# Editing a nanobody against a DUF302 domain-containing protein

The target was a DUF302 domain-containing protein: MKVSLSTTREKTTLAPTQLLIFGNPKVGTPLMKCGRTVAIDLPQKLLVWQNSEGTTSVAYNDPVYLGKRHQLSQACNALLKKVAGVLEAIALDAIR

The starting nanobody, numbered sequentially rather than by an antibody scheme, was: QVQLQESGGGLVQAGGSLRLSCAASGSISKNSPFGWYRQAPGKEREFVATISFGGRANYADSVKGRFTISRDNAKNTVYLQMNSLKPEDTAVYYCAVKLLWSFPTVEITRYWGQGTQVTVSS

A model of the two together, with the target as the first chain:
Amino acid sequence: MKVSLSTTREKTTLAPTQLLIFGNPKVGTPLMKCGRTVAIDLPQKLLVWQNSEGTTSVAYNDPVYLGKRHQLSQACNALLKKVAGVLEAIALDAIR
Amino acid sequence: QVQLQESGGGLVQAGGSLRLSCAASGSISKNSPFGWYRQAPGKEREFVATISFGGRANYADSVKGRFTISRDNAKNTVYLQMNSLKPEDTAVYYCAVKLLWSFPTVEITRYWGQGTQVTVSS
Repeated sequence: MKVSLSTTREKTTLAPTQLLIFGNPKVGTPLMKCGRTVAIDLPQKLLVWQNSEGTTSVAYNDPVYLGKRHQLSQACNALLKKVAGVLEAIALDAIR
Repeated sequence: QVQLQESGGGLVQAGGSLRLSCAASGSISKNSPFGWYRQAPGKEREFVATISFGGRANYADSVKGRFTISRDNAKNTVYLQMNSLKPEDTAVYYCAVKLLWSFPTVEITRYWGQGTQVTVSS
């Protein structure tokens, strides 16, 4: 799902910014079993924008941060690492 | 913020050599690979070579054995040595870098140089 996050209001403008929202229940459900509150940060999302110089930036929550934020057990670290790899791959493809 | 400036392009006869340079200004992290890309008129920009901070290089098949990418981390400068040049190497050559920040937010930004023209006459 792609959501455009730009506004054009007098004296308050935001350069075009896109939020890519995507989820996989086969990953999201196990994460919620690790710690239910992680659901507030799901589905995963990538922010994509272009600055005034034409450079492209992508940002997303670091899965290590999500694990710490929601106090997920160490047993879930392998799952968080898998999520990190998937997010990185999508991010690199988005800036192609 | 990073700015990239290419230099070293020009006109050269087939079989000749050129050395391109790309000077980066700004903060460069150890995770930031540099790359060279090229774009011929009417064609899409294509990958030429990349080099990691540690010096590991990768090349497009069309340039393997003829081009060498290198970097001087102290000067924040990347080089492309182009030997045995062919007319099909004619293009604008662009330097690029991907900057990566992490924790708590992973952020990736790609920066491009302005390009330098390479023309290989037959």

All structures and binding effects here were computed rather than measured, and they may be mistaken.

Mutant 1. The first edit was F103V, in the binder's CDR3, and its predicted affinity came out compromised. An aromatic ring gave way to a small branched side chain. Neither the starting design nor the mutant could be placed reliably on the target, so no contact explained the loss. The starting design remained the incumbent.

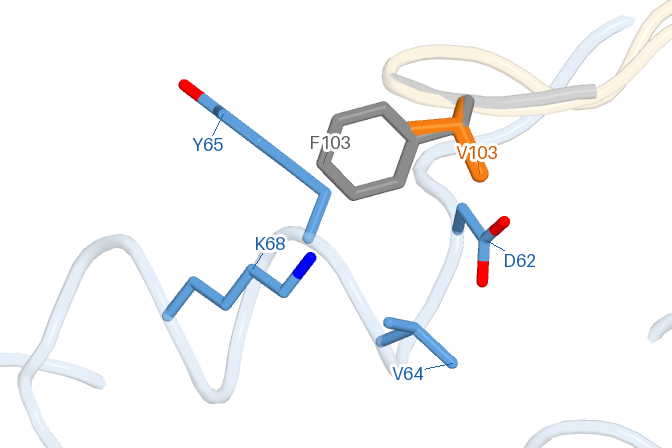
F103V beside target D62, V64, Y65 and K68, with the old side chain in gray, the new one in orange and target residues in blue. Each close-up shows one of several predicted models, with close polar atoms joined by dashes; the description keeps to bonds found in a majority of the models.

Mutant 2. Within the same loop, P104T decreased the binder's predicted affinity for the target. Proline restricts the backbone, whereas threonine allows more movement and adds a hydroxyl. With the binding geometry uncertain before and after, the cause stayed open, and the edit was dropped.

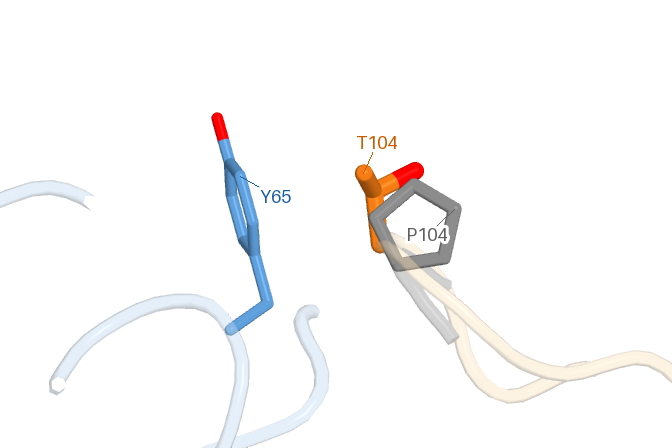
P104T, shown with target Y65.

Mutant 3. What was modeled next was P104R, and it appeared to leave binding about the same. Unlike the incumbent, this mutant had a discernible position on the target: R104 made a backbone-to-backbone hydrogen bond with target D62 and rested against target Y65. The clearer picture brought no advantage, and proline stayed.

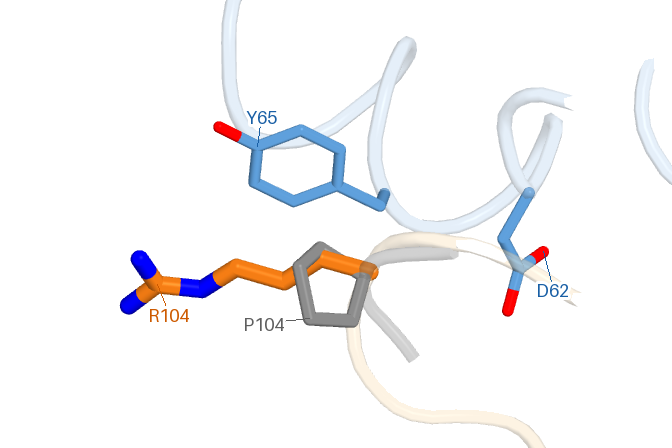
P104R alongside target D62 and Y65.

Mutant 4. When Y111R was made at the end of CDR3, predicted binding stayed put. The tyrosine's partners were uncertain, while the arginine formed a salt bridge with target E53. A plausible charge pair was not enough to displace the incumbent.

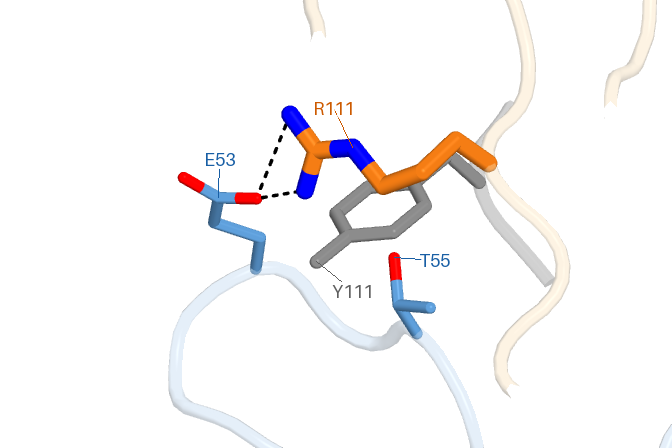
Y111R with target E53 and T55.

Mutant 5. For S102R, also in CDR3, predicted affinity improved. The serine version had lacked a dependable placement, but R102 formed a salt bridge with E88, on a target helix. Arginine's long, positively charged side chain may have anchored the loop by reaching an acid that serine could not. This mutant became the incumbent.

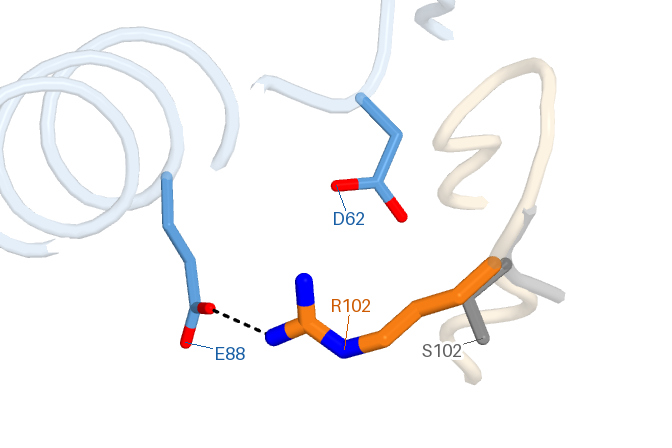
S102R near target D62 and E88.

Mutant 6. Within the new incumbent, the CDR3 edit L100F did not appreciably alter predicted affinity. Leucine had leaned on target E88, whereas phenylalanine lay against target L92. Binder Y111 gained contact with target T55, but the hydrogen bonds from binder K98 to the target L92 backbone and from binder R110 to target T56 disappeared. Gains and losses may have canceled, and leucine was retained.

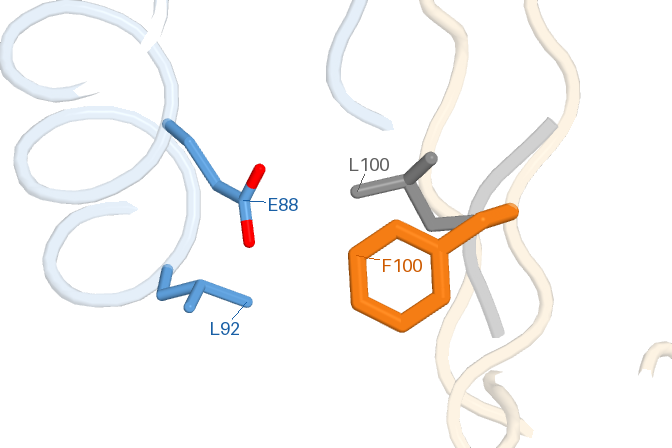
L100F with target E88 and L92.

Mutant 7. P104R was modeled again, now alongside R102, and binding appeared essentially unaffected. Arginine preserved proline's backbone hydrogen bond with target D62 and its contact with target Y65. Next door, binder F103 lost its backbone hydrogen bond to D62 and its packing against target V64 and Y65, at no evident net cost. The incumbent stood.

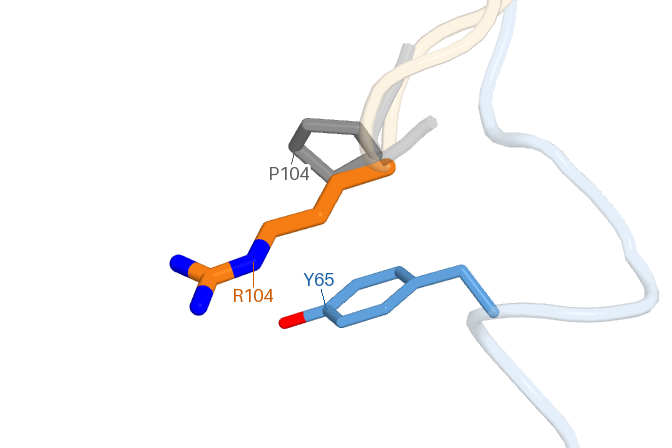
P104R beside target Y65.

Mutant 8. With K98F made near the start of CDR3, expected binding held level. Lysine had touched target L92 and I95 and hydrogen-bonded to the L92 backbone; phenylalanine kept only the I95 contact. Binder Y111 picked up target T55, while binder I108 left target I95 and binder R110 lost its hydrogen bond to target T56. The ring perhaps suited this hydrophobic patch enough to compensate, but the edit was not kept.

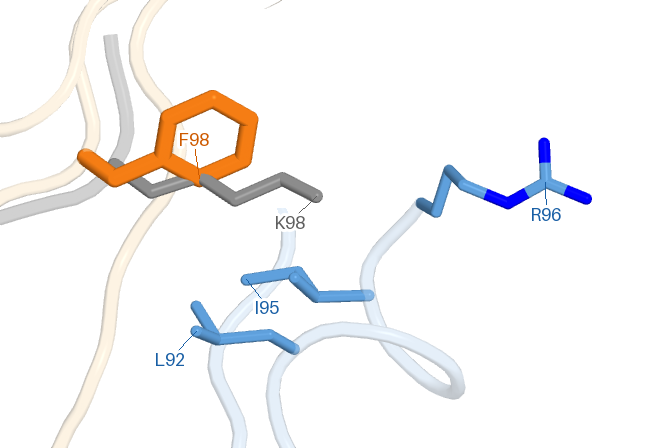
K98F among target L92, I95 and R96.

Mutant 9. With R102P, predicted affinity was compromised. The salt bridge to target E88 went with the arginine, and the binder no longer had a well-defined placement. Losing the charge was a likely cause, although proline could also have distorted the loop. R102 stayed.

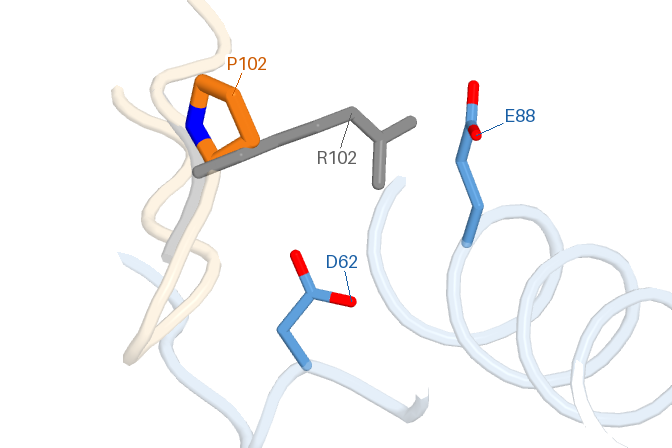
R102P, shown with target D62 and E88.

Mutant 10. Within CDR3, P104S sharply decreased predicted affinity. Proline had lain against target Y65, its backbone hydrogen-bonded to target D62, but with serine the complex could not be modeled with confidence. As with threonine earlier, a short polar side chain may have offered neither proline's rigidity nor the long hydrocarbon stretch that arginine could lay against a ring. The edit was discarded.

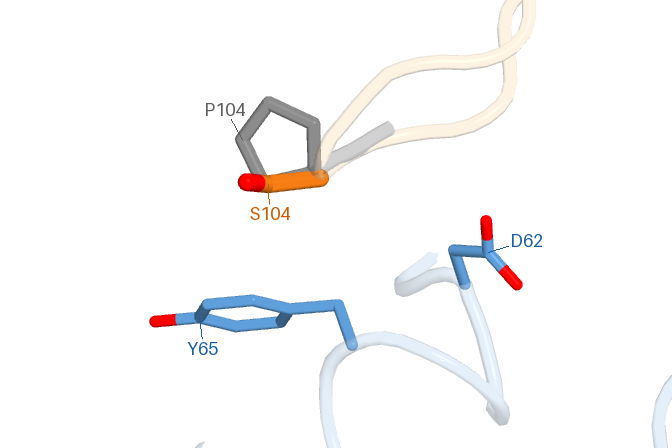
P104S next to target D62 and Y65.

Mutant 11. The edit modeled here was F103G, and it appeared to enhance binding. Phenylalanine had contacted target V64, Y65 and K68 and made a backbone hydrogen bond to target D62, whereas glycine only grazed D62. The contacts therefore did not explain the gain. Glycine's backbone freedom may have eased the loop's turn, something valine could not have offered, though valine was tried in a different background. G103 joined R102 in the incumbent.

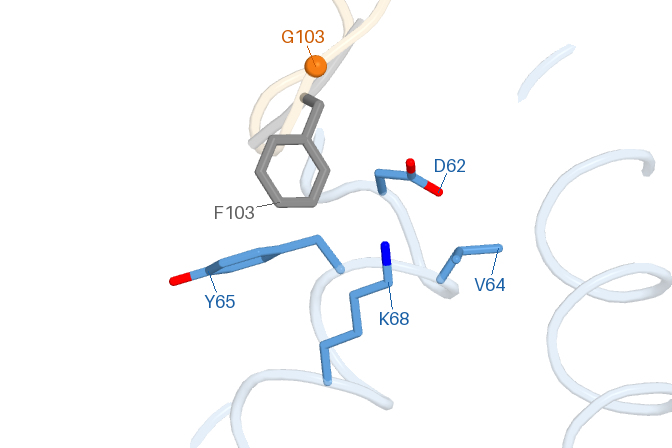
F103G with target D62, V64, Y65 and K68.

Mutant 12. When T109L was made farther along CDR3, predicted binding went down. Threonine had hydrogen-bonded to S57, on a target strand, while leucine merely pressed against it. Binder E107 also lost contact with target W49. This spot seemed to prefer a small polar partner to added hydrophobic bulk, and threonine remained.

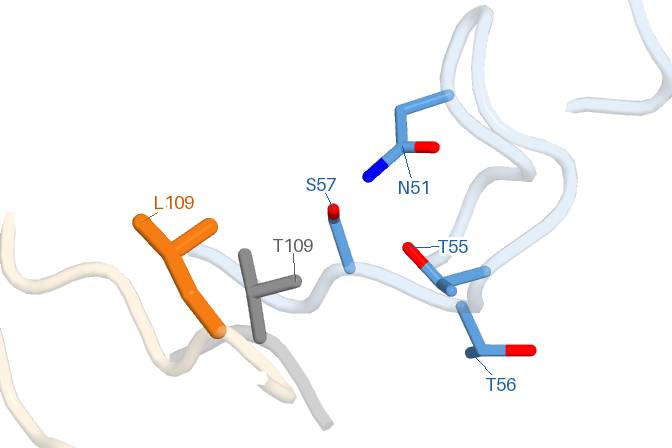
T109L near target N51, T55, T56 and S57.

Mutant 13. For N31K, in CDR1, predicted affinity was essentially unaltered. Neither asparagine nor lysine made a lasting contact with the target, so the added charge presumably had nothing to pair with. The incumbent was unchanged.

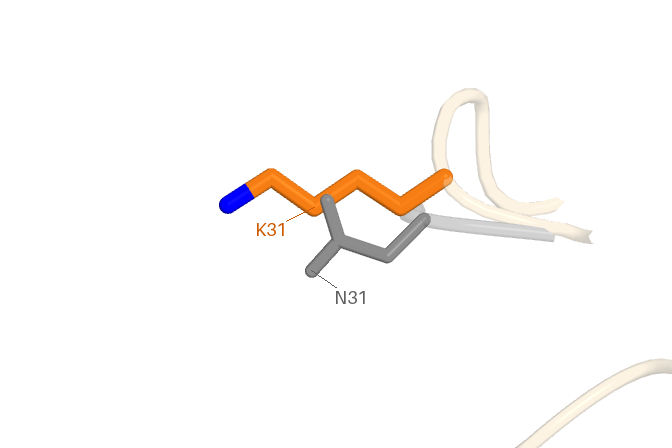
N31K, with no target residue near enough to be drawn.

Mutant 14. Back within CDR3, L100K made little difference to predicted affinity. Lysine turned leucine's packing against target E88 into a salt bridge, but binder R102 lost its own bridge to that acid. Contacts from binder I108 to target A91 and from binder R110 to target I95 also lapsed. E88 seemed simply to have exchanged one positive partner for another, and the edit was set aside.

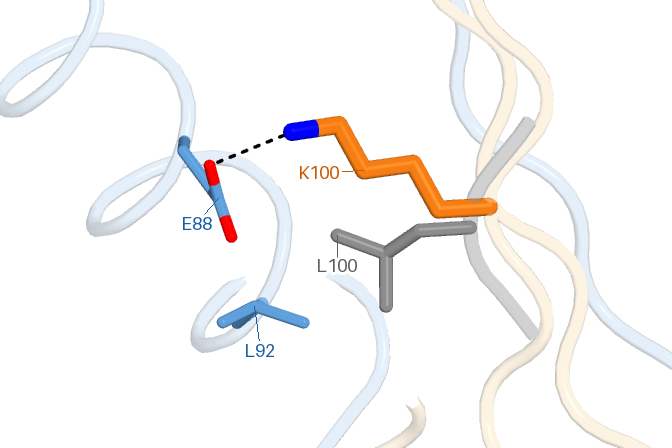
L100K beside target E88 and L92.

Mutant 15. What was modeled in this case was P104E, and it appeared to leave binding much as it was. Glutamate kept the backbone hydrogen bond with target D62 and the contact with target Y65. Binder framework residue F47 met target R96, and binder W112 hydrogen-bonded to the target G54 backbone, while binder R110 lost touch with target I95. Both charges had now been tolerated at position 104, suggesting that charge mattered less there than backbone pairing and packing. Proline was kept.

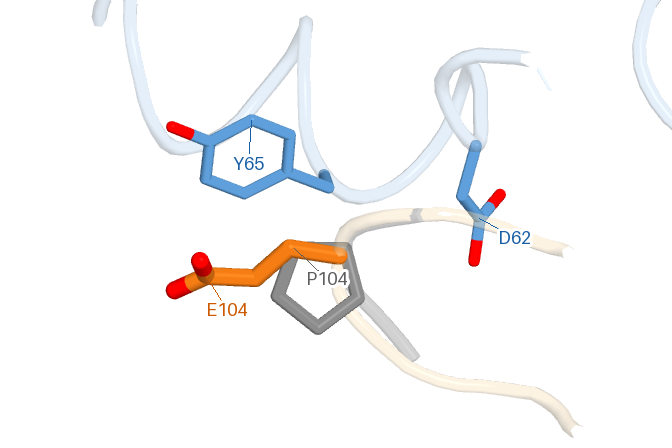
P104E alongside target D62 and Y65.

Mutant 16. Once V106E was made in CDR3, predicted binding fell steeply. Valine had paired its backbone with Y60, on a target strand, and nestled against target Y60 and D62. With glutamate, no trustworthy arrangement emerged. The edit probably brought a negative charge too close to D62 while removing a hydrophobic side chain well suited to strand pairing. The incumbent held.

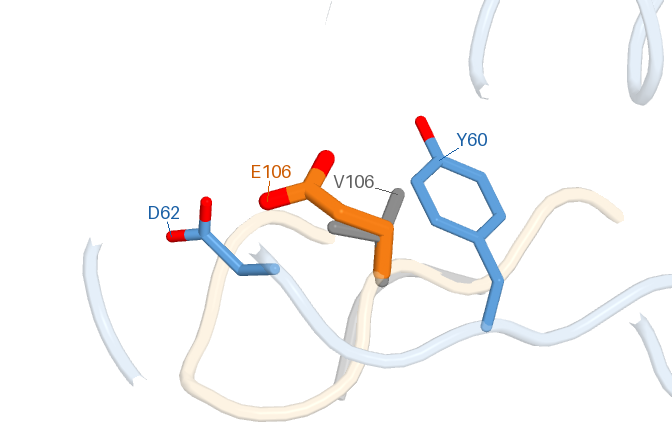
V106E with target Y60 and D62.

Mutant 17. For P33I, in CDR1, predicted affinity improved. Proline had only brushed target L92, whereas isoleucine settled against it. The larger branched side chain plausibly covered this hydrophobic part of the target helix more fully. I33 was carried forward with R102 and G103.

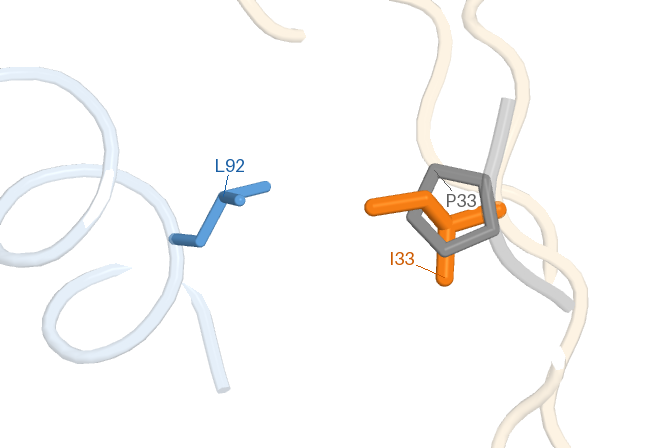
P33I next to target L92.

Mutant 18. Within this updated binder, P104R decreased predicted affinity. Arginine still made proline's backbone hydrogen bond with target D62 and still lay against target Y65, so the contacts gave no explanation. The same edit had been neutral twice before, suggesting that its cost depended on the surrounding sequence. It was not adopted.

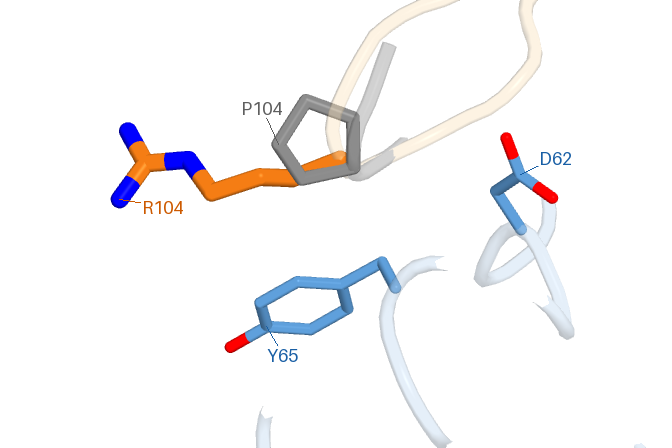
P104R, shown with target D62 and Y65.

Mutant 19. The reversion R102S was modeled, and it appeared to impair binding. Arginine's salt bridge with target E88 vanished, and serine found no consistent partner. The charge pair thus seemed to matter even with I33 and G103 in place, and R102 was retained.

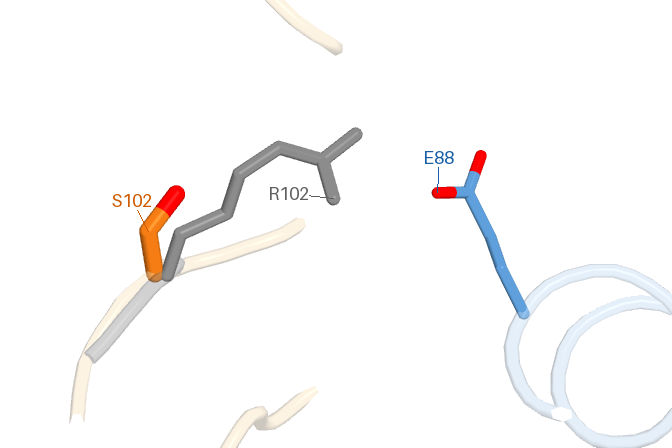
R102S beside target E88.

The best design overall was mutant 17, carrying P33I, S102R and F103G. It was predicted to bind far better than the starting nanobody, with moderate confidence in the modeled interface.

Its sequence was: QVQLQESGGGLVQAGGSLRLSCAASGSISKNSIFGWYRQAPGKEREFVATISFGGRANYADSVKGRFTISRDNAKNTVYLQMNSLKPEDTAVYYCAVKLLWRGPTVEITRYWGQGTQVTVSS

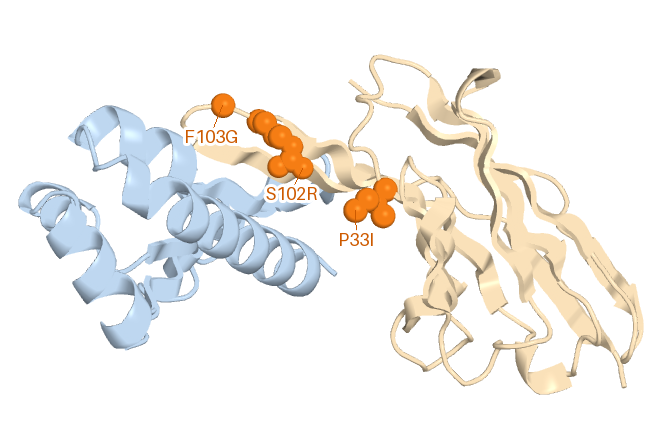
The whole final complex, with the target in pale blue, the binder in pale orange and the side chains that differ from the start as orange spheres.

So what did this target want from a binder? The predictions favored a CDR3 lying along a target strand and the adjoining loop, with the backbones of binder P104, V106, I108 and R110 paired to target D62, Y60, V58 and T56, respectively. Along that stretch they favored proline at 104 against target Y65, a compact hydrophobic residue at 106, and a small hydrogen-bonding residue at 109 for target S57. Binder E107 and Y111 added contacts with target W49 and T55.

On the helical side, the predictions favored arginine at binder position 102 for target E88 and a branched hydrophobic residue at 33 for target L92. Binder I108 covered target A91, L92 and I95, with binder K98, L100, R110 and F47 contacting the same region, although I108, R110 and F47 were never varied. At binder position 103, glycine was preferred despite making almost no contact.

The predictions argued against an acid at binder position 106, a short polar residue at 104, leucine at 109, valine at 103 and giving up R102. Long charged residues at 104 were at best neutral. Aromatic rings at 98 or 100, or a second positive partner for target E88, traded one set of contacts for another with no predicted gain.